Target, a DUF7587 domain-containing protein from Suillus (possibly one domain of it): MDELQDLPQYFYRVFDEESRSQFHETRGFVASIPNAFYNPAHRNALLELERHMDRNSSNPTPFVSMTASREKALEYALQRVDKQRRTVTIAKIDSSRLTKAKVDIHRMCVLVKQTGAEIKREAMNEHEYLCVRCIPANAVIQRLTLDDEQQ

Starting design, a 65-residue minibinder: MSEEEYLRALRSVRSVREKYGEEALALLRSISRESLVELKNFLGASLFRRYVKRRVLRRIRRRRR

Folding the sequences together gives this model.
């Protein structure tokens, strides 16, 4: 079922000093399992997706998360600031550069439907996307850090 | 950074400044002029106002504890 053929123009990734995938100037954002082949075969896809969505799990996954919604990105960032994270950053990602790099991109709501994964309500909104293995550095066109101290 | 860009950023949060007075001003003074302009340009006026309001409300709540 391929209901979505066009990708949003921009994606946003929110991260902070405690995030497992940090931004590297040459490698971009790299998933915990960067060499994995993600196969949408029913059982493996379900396990990988549920593992990625488990906040309490330290298990590595092949995914890097992003959202197409600027409003959601700001809300996620503010939640992290509320938790007293110090380097909360929003990365702006150019979708066309992901496509040119042939990044494997999945829309969360479609992937959940295809695999039957159980995920928490907040992660099921229509704006959430997953990149397999990485988001390349040249696709990250802007970064904004919210923690602004004048010293 | 141009002074005109800075003034535009301040105008975009005028309603928050008027509603929350000194707490809003204290927050805005804690952010460098360059960072304030960068925040407004990245977020746009509507989301920048929401960011400032959210931050001001958090400061107010923390003082009451």
């Amino acid at each position: 079922m391929d209901e979505l053929q066009d990708l949003p123009q921009y994606f946003y990734r929110v991260f902070d000093e405690e995030s497992r995938s940090q931004f590297h100037e040459t490698r971009g954002f790299v998933a915990s399992i960067p060499n994995a082949f993600y196969n949408p075969a029913h059982r493996n896809a379900l396990l990988e997706l549920e593992r990625h969505m488990d906040r309490n799990s330290s298990n590595p996954t092949p995914f890097v998360s992003m959202t197409a919604s600027r409003e959601k990105a700001l809300e996620y960032a503010l939640q992290r600031v509320d938790k007293q994270r110090r380097t909360v950053t929003i990365a702006k990602i150019d979708s066309s550069r992901l496509t040119k790099a042939k990044v494997d991109i999945h829309r969360m709501c479609v992937l959940v439907k295809q695999t039957g994964a159980e995920i928490k309500r907040e992660a099921m909104n229509e704006h959430e996307y997953l990149c397999v293995r990485c988001i390349p550095a040249n696709a990250v066109i802007q970064r904004l850090t919210l923690d602004d101290e004048q010293q | 950074m141009s002074e005109e860009e800075y003034l535009r950023a301040l105008r975009s949060v005028r309603s928050v400044r008027e509603k929350y007075g000194e707490e809003a001003l204290a927050l805005l003074r804690s952010i460098s002029r360059e960072s304030l302009v960068e925040l407004k340009n990245f977020l746009g006026a509507s989301l920048f106002r929401r960011y400032v309001k959210r931050r001001v409300l958090r400061r107010i709540r923390r003082r009451r504890r």

The site on the target spans a helical surface (Arg70 to Asp82), neighbouring strands (including Ile90, Lys92 and Leu144) and a largely polar tail (Leu146 to Gln151). The binder meets it mainly with helices 3 and 4. Nothing here is measured: every structure and effect is a prediction.

Each step is compared with the reference, the best design up to that point. Substitutions are always in the binder.

Step 1. Does Phe42→Glu + Arg50→Lys improve recognition of the target?

Prediction: No, recognition worsens sharply. The variant cannot be placed on the target with confidence. In the reference, Phe42 of helix 3 rests against target Ile90, Lys92, Gln142 and Leu144, while Arg50 of helix 4 forms a salt bridge with target Glu71. Lysine keeps the charge, whereas glutamate replaces a greasy ring with an acid, making it the likelier cause.

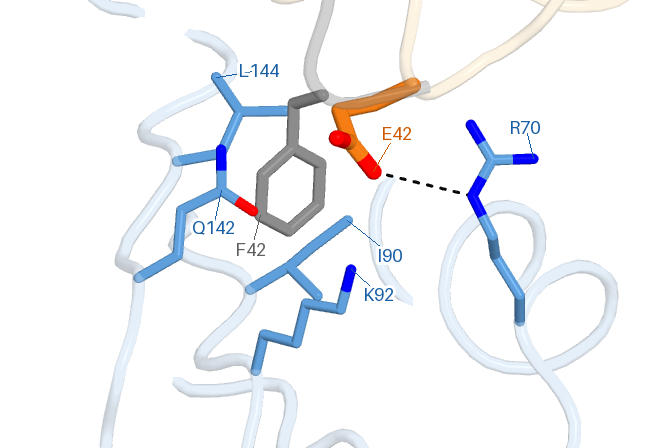
Phe42→Glu near target Arg70, Ile90, Lys92, Gln142 and Leu144, with the old side chain gray, the new one orange and target residues blue. Here and below, any dashes link polar atoms that lie close in one sampled model; only those that persist from model to model count as bonds in the text.

Step 2. Is Ser46→Glu worth making?

Prediction: Not for binding; no change is expected. Neither serine nor glutamate at this helix 4 position holds a contact with the target, so the added charge apparently finds no partner.

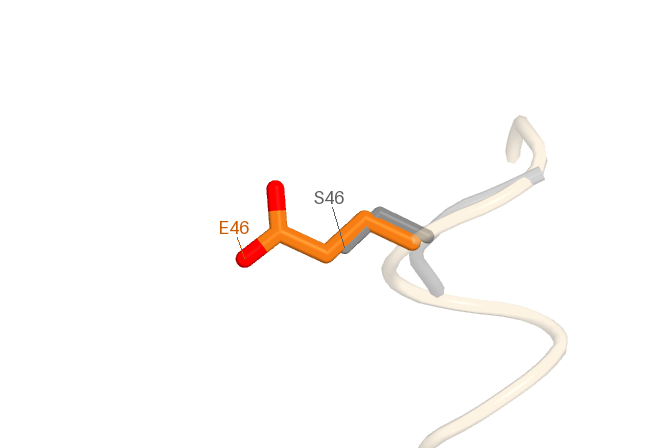
Ser46→Glu, with no target residue near enough to draw.

Step 3. Where does the Leu43→Phe + Arg54→Lys variant land relative to the reference?

Prediction: On par. In helix 3, Leu43 touches target Leu144 and hydrogen-bonds through its backbone to target Arg70; phenylalanine lies against target Leu74 and Ile90 instead. In helix 4, Lys54 keeps arginine's contact with target Leu78 but loses the salt bridge to target Asp82. Either both changes are tolerated or they offset each other.

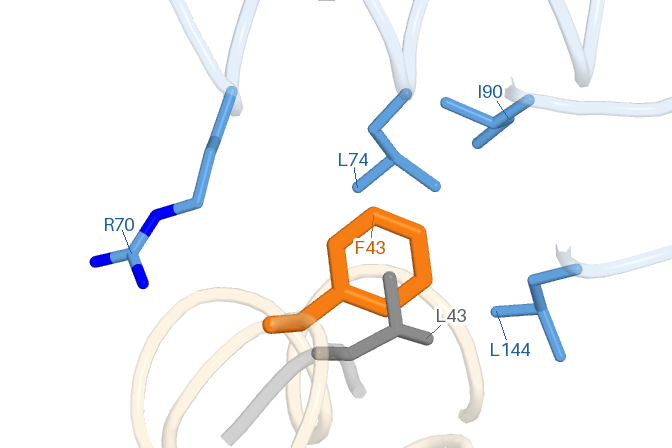
Leu43→Phe among target Arg70, Leu74, Ile90 and Leu144.

Step 4. Does Leu7→Gln + Leu39→Met bring about stronger binding than that of the reference?

Prediction: Yes, much stronger binding is expected. Position 7, in helix 1, has no lasting target contact with either side chain. Met39, in helix 3, leans on target Leu144 as leucine does. Elsewhere, binder Arg55 gains a hydrogen bond to the backbone of target Asp147 and binder Arg59 reaches target Glu149, while the Leu43 bond to target Arg70 drops out. Flexible methionine may let the binder settle closer to the tail, but neither substitution is tested alone. Both are carried into the new reference.

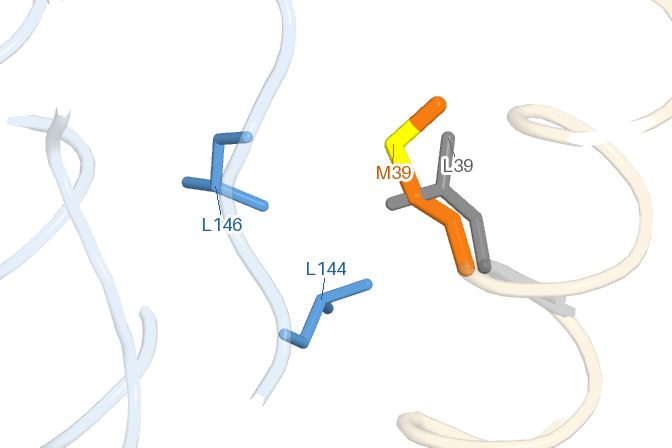
Leu39→Met beside target Leu144 and Leu146.

Step 5. Does Leu47→His + Arg58→Lys strengthen binding to the target?

Prediction: No, binding gets much weaker. Leu47, in helix 4, nestles against target Arg70, Glu71 and Leu74. Histidine keeps Leu74 and hydrogen-bonds to Glu71, but no longer meets Arg70. Lys58 preserves a hydrogen bond to the backbone of target Val81, yet loses arginine's packing there and its salt bridge to target Asp148. A polar ring may suit position 47 poorly, though either change could contribute.

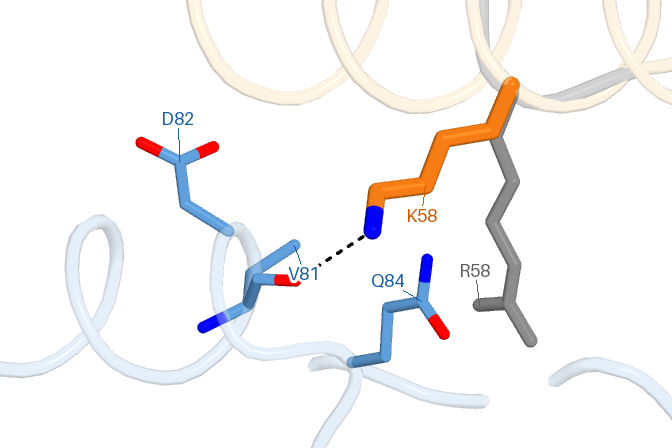
Arg58→Lys near target Val81, Asp82 and Gln84, with the old binder superimposed on the new pose.

Step 6. Does Arg55→Tyr improve recognition of the target?

Prediction: No; recognition is essentially unaffected. Arg55, in helix 4, hydrogen-bonds to the backbone of target Asp147 and pairs with target Asp148, whereas tyrosine finds no stable partner. Binder Arg54 and Arg59 also lose salt bridges, and Leu43 regains its bond to target Arg70. Exposed charge pairs compete with water, which may explain why these seem dispensable.

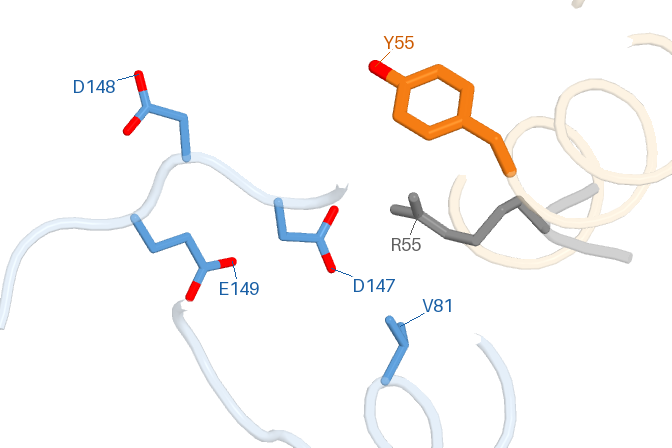
Arg55→Tyr near target Val81, Asp147, Asp148 and Glu149.

Step 7. Is Phe42→Leu + Arg62→Gly worth making?

Prediction: Probably not; binding is predicted to fall steeply. Leucine retains most of phenylalanine's neighbours but loses target Tyr12 and the backbone bond to target Arg70. Arg62 only grazes target Gln84 and Gln151, and glycine makes no lasting contact. Leucine may underfill the space on the strands, although glycine could also loosen the binder's end.

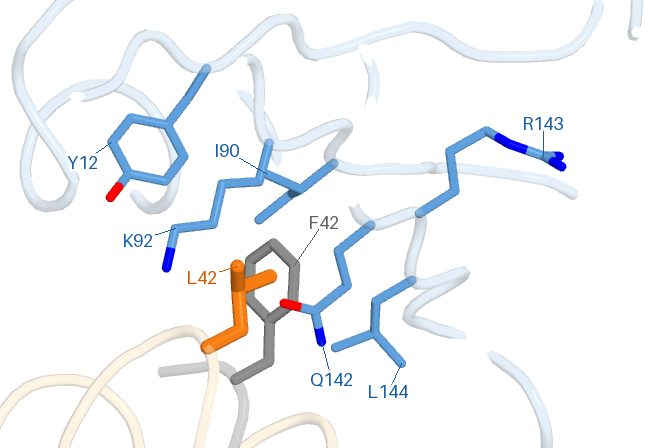
Phe42→Leu against target Tyr12, Ile90, Lys92, Gln142, Arg143 and Leu144.

Step 8. Where does the Arg62→Lys variant land relative to the reference?

Prediction: On par. Lysine keeps the charge and gives up only the glancing contacts with target Gln84 and Gln151. These seem to matter little, which points tentatively to position 42 as the source of the loss in step 7.

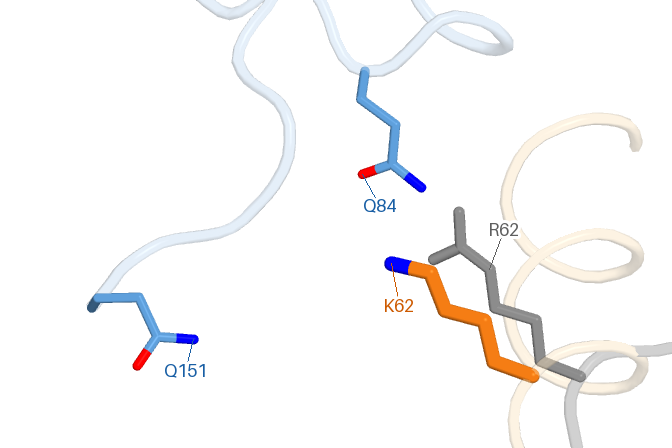
Arg62→Lys near target Gln84 and Gln151.

Step 9. Does Met39→Val + Tyr51→Leu bring about stronger binding than that of the reference?

Prediction: No, binding weakens. Valine still meets target Leu144. The larger contact change is in helix 4, where Tyr51 spans target Leu74, Leu78 and Leu146 and hydrogen-bonds to the backbone of target Asp147. Leucine merely brushes Leu78 and Leu146. It is plausibly too short to link the target's helix and tail, though valine may share the cost.

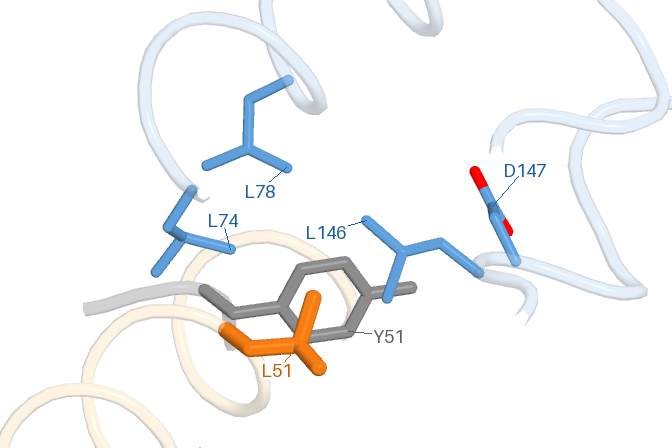
Tyr51→Leu among target Leu74, Leu78, Leu146 and Asp147.

Step 10. Does Ile31→Phe + Arg59→Met strengthen binding to the target?

Prediction: No, binding gets weaker. Ile31, in a binder loop, skims target Asp147, and phenylalanine skims target Gln151 instead. Neutral Met59 loses arginine's packing and salt bridge with target Glu149. Less positive charge beside an acidic tail could hurt, but that bridge also disappears in step 6 without penalty, so the cause is uncertain.

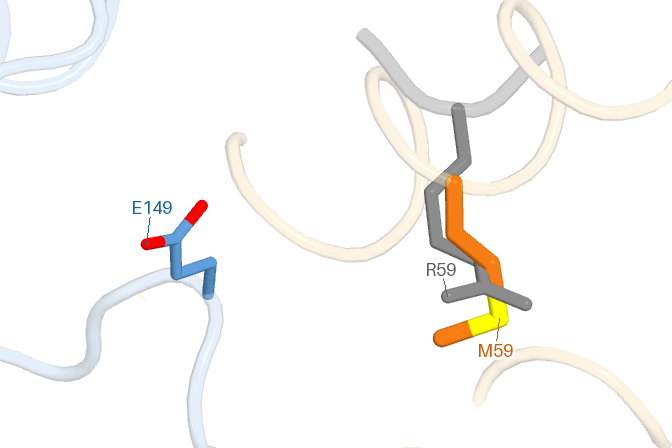
Arg59→Met near target Glu149.

Step 11. Does Ser35→His improve recognition of the target?

Prediction: Yes, recognition improves. Ser35, in helix 3, hydrogen-bonds to target Asp147 in the tail. Histidine bonds instead to the backbone of target Thr145, on the strand, and binder Leu43 gains contact with target Leu144. A strand backbone is usually a steadier partner than a loop side chain, which may explain the gain. His35 joins the reference.

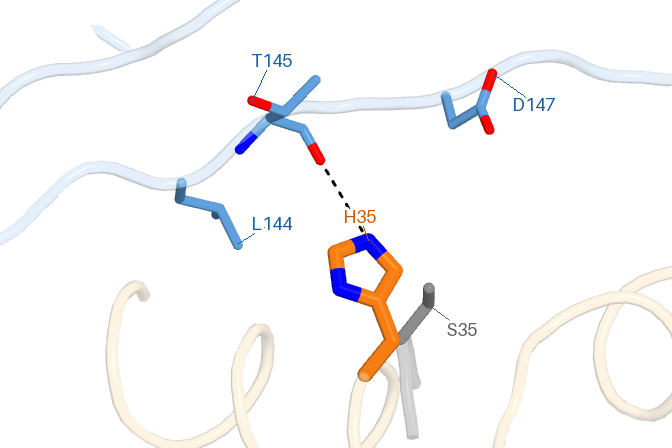
Ser35→His beside target Leu144, Thr145 and Asp147.

Step 12. Is His35→Met + Arg54→Gly worth making?

Prediction: Probably not; a large fall in binding is predicted. Methionine loses the hydrogen bond to target Thr145 and makes only slight contact with the strand. Glycine removes Arg54's salt bridges to target Glu75 and Asp82 and its packing against target Leu78, and may destabilize helix 4. Both changes could plausibly contribute.

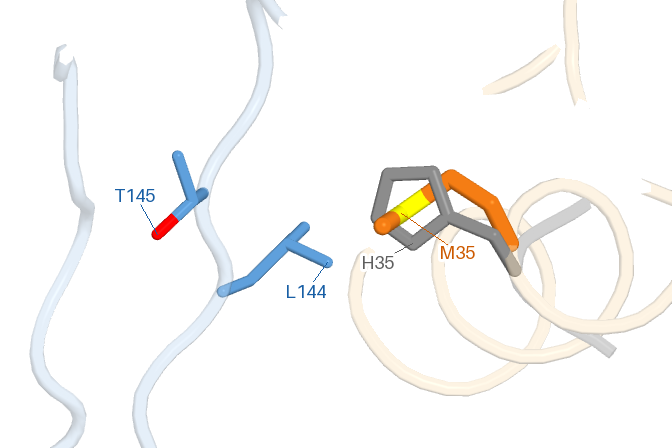
His35→Met near target Leu144 and Thr145.

Step 13. Where does the Phe42→Ile + Arg59→Tyr variant land relative to the reference?

Prediction: Below it. Isoleucine touches target Gln142, Arg143 and Leu144 but loses target Tyr12, Ile90, Lys92 and the bond to Arg70. Position 59 has no persistent contact in this reference or in the variant. The likelier explanation is that a compact, branched side chain cannot cover what the ring covers.

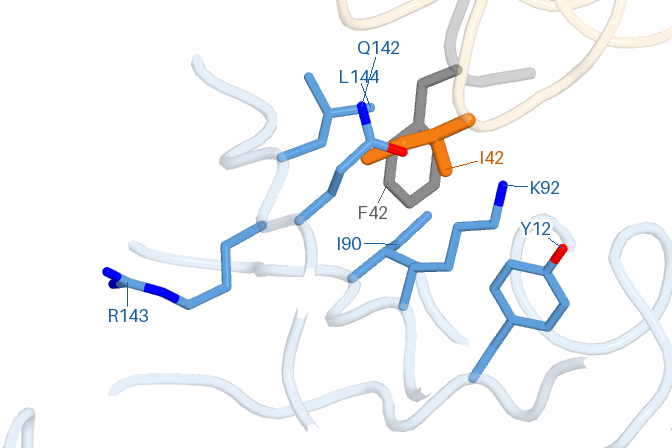
Phe42→Ile against target Tyr12, Ile90, Lys92, Gln142, Arg143 and Leu144.

Step 14. Does Arg14→Glu bring about stronger binding than that of the reference?

Prediction: No; binding matches the reference. Position 14 sits in helix 1 and engages the target with neither side chain, which probably explains why even a charge reversal is tolerated.

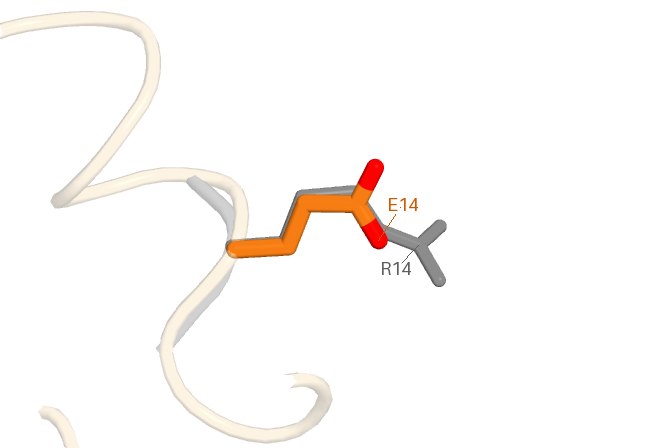
Arg14→Glu, with no target residue within drawing range.

Step 15. Does Leu43→Lys + Arg58→Lys strengthen binding to the target?

Prediction: No, binding gets far weaker. No reliable bound arrangement emerges. In the reference, Leu43 lies against target Leu74 and Leu144, and Arg58 contacts target Val81. Lysine at 43 would put a positive charge among leucines and near target Arg70, a likely mismatch. However, Arg58→Lys is also present in step 5 and cannot be ruled out.

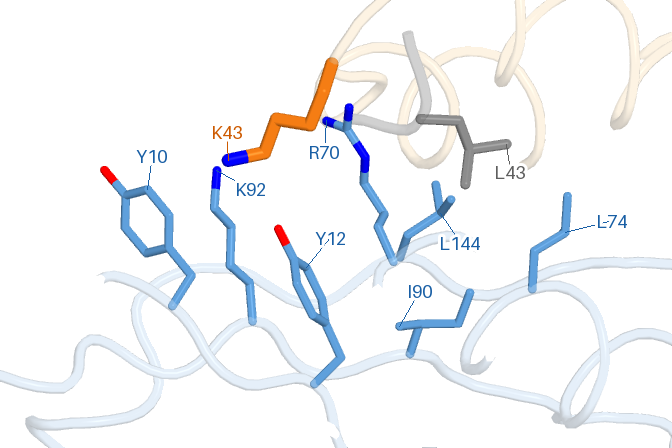
Leu43→Lys near target Arg70, Leu74, Ile90, Lys92 and Leu144, with the variant superimposed on the earlier design's pose.

Step 16. Does Arg50→Thr improve recognition of the target?

Prediction: No; recognition stays about the same. Threonine keeps contact with target Leu74 but loses both the packing and the salt bridge with target Glu71. That pairing appears optional, which strengthens the suspicion that Phe42→Glu drives the result of step 1.

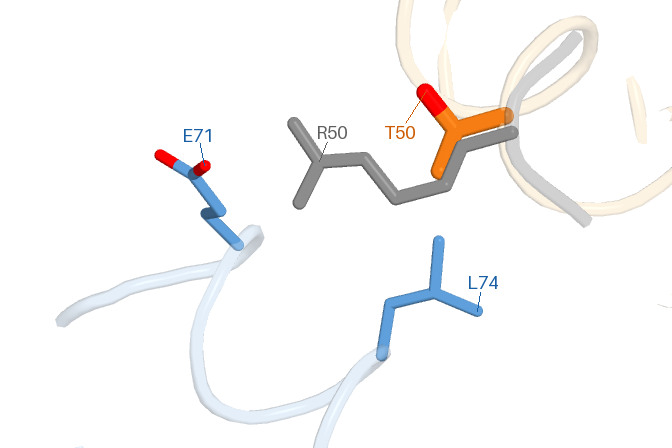
Arg50→Thr beside target Glu71 and Leu74.

Step 17. Is Phe42→Glu + Leu47→Ile worth making?

Prediction: Probably not; binding is predicted to drop heavily. Glu42 hydrogen-bonds to target Gln142 and keeps target Leu144 and the backbone bond to Arg70, but leaves target Tyr12, Ile90 and Lys92. Ile47 retains only target Leu74, losing Arg70 and Glu71. A new hydrogen bond seems a poor exchange for so much packing, though the two substitutions cannot be separated.

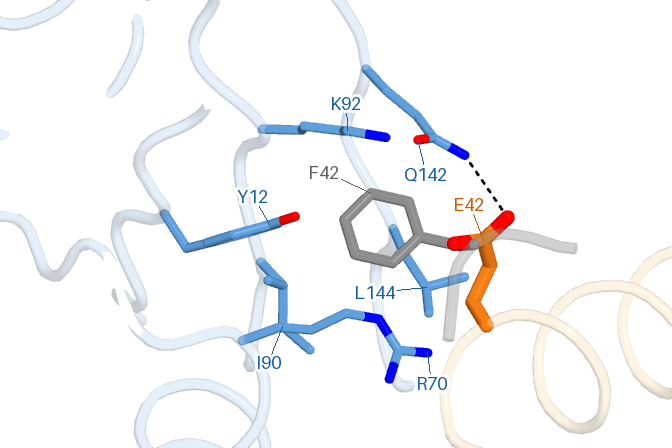
Phe42→Glu among target Tyr12, Arg70, Ile90, Lys92, Gln142 and Leu144.

Step 18. Where does the Leu27→Phe + Arg58→Gly variant land relative to the reference?

Prediction: Above it. Position 27, in helix 2, holds no target contact before or after. Glycine gives up Arg58's hydrogen bond and packing with target Val81, while binder Arg55 gains a hydrogen bond to the backbone of target Asp148 and binder Arg62 reaches target Glu149. Removing a long side chain may make room for the tail, or phenylalanine may alter the binder's own packing. Arg58 is apparently not essential, and both substitutions are carried forward.

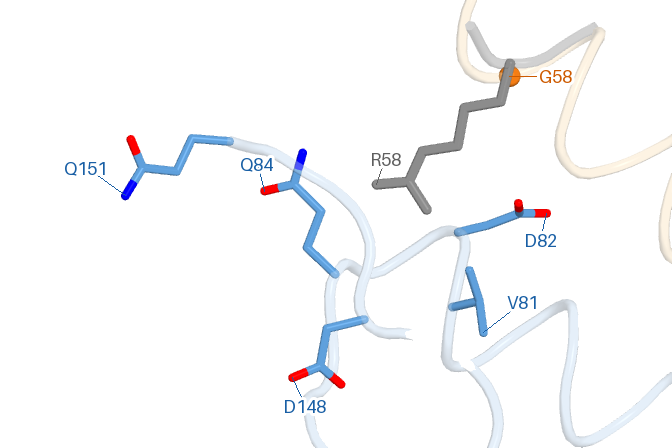
Arg58→Gly near target Val81, Asp82, Gln84, Asp148 and Gln151.

The best design overall is the step 18 variant, carrying Leu7→Gln + Leu27→Phe + Ser35→His + Leu39→Met + Arg58→Gly. Its interface is modelled with confidence, and it is predicted to bind far better than the starting design.

Final sequence: MSEEEYQRALRSVRSVREKYGEEALAFLRSISREHLVEMKNFLGASLFRRYVKRRVLGRIRRRRR

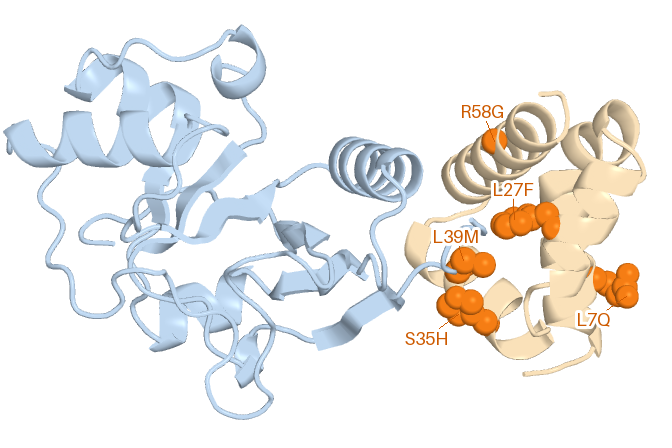
The whole final complex, with the target pale blue, the binder pale orange and side chains that differ from the start shown as orange spheres.

The predictions favor a binder with a well-filled hydrophobic centre. Position 42 appears to want an aromatic ring covering target Tyr12, Ile90, Lys92, Gln142 and Leu144. Every variant with glutamate, leucine or isoleucine there ranks lower, though each carries a second substitution. With the same caveat, the predictions favor a nonpolar residue at 43, leucine at 47 against target Arg70, Glu71 and Leu74, and tyrosine at 51 across target Leu74, Leu78 and Leu146. Methionine at 39, against target Leu144, belongs to the largest predicted gain.

Around that centre, histidine at 35, bonded to the backbone of target Thr145, is the only substitution predicted to help on its own. A long, basic side chain at 54 suits target Leu78 and Asp82. Binder Arg50, Arg55 and Arg62 complement target Glu71 and the acidic tail, but each can be replaced singly with little predicted effect, and position 58 accepts glycine alongside Phe27. The changes the predictions argue against are charged or polar side chains at 42, 43 and 47, smaller ones at 42 and 51, and giving up His35 and Arg54 together.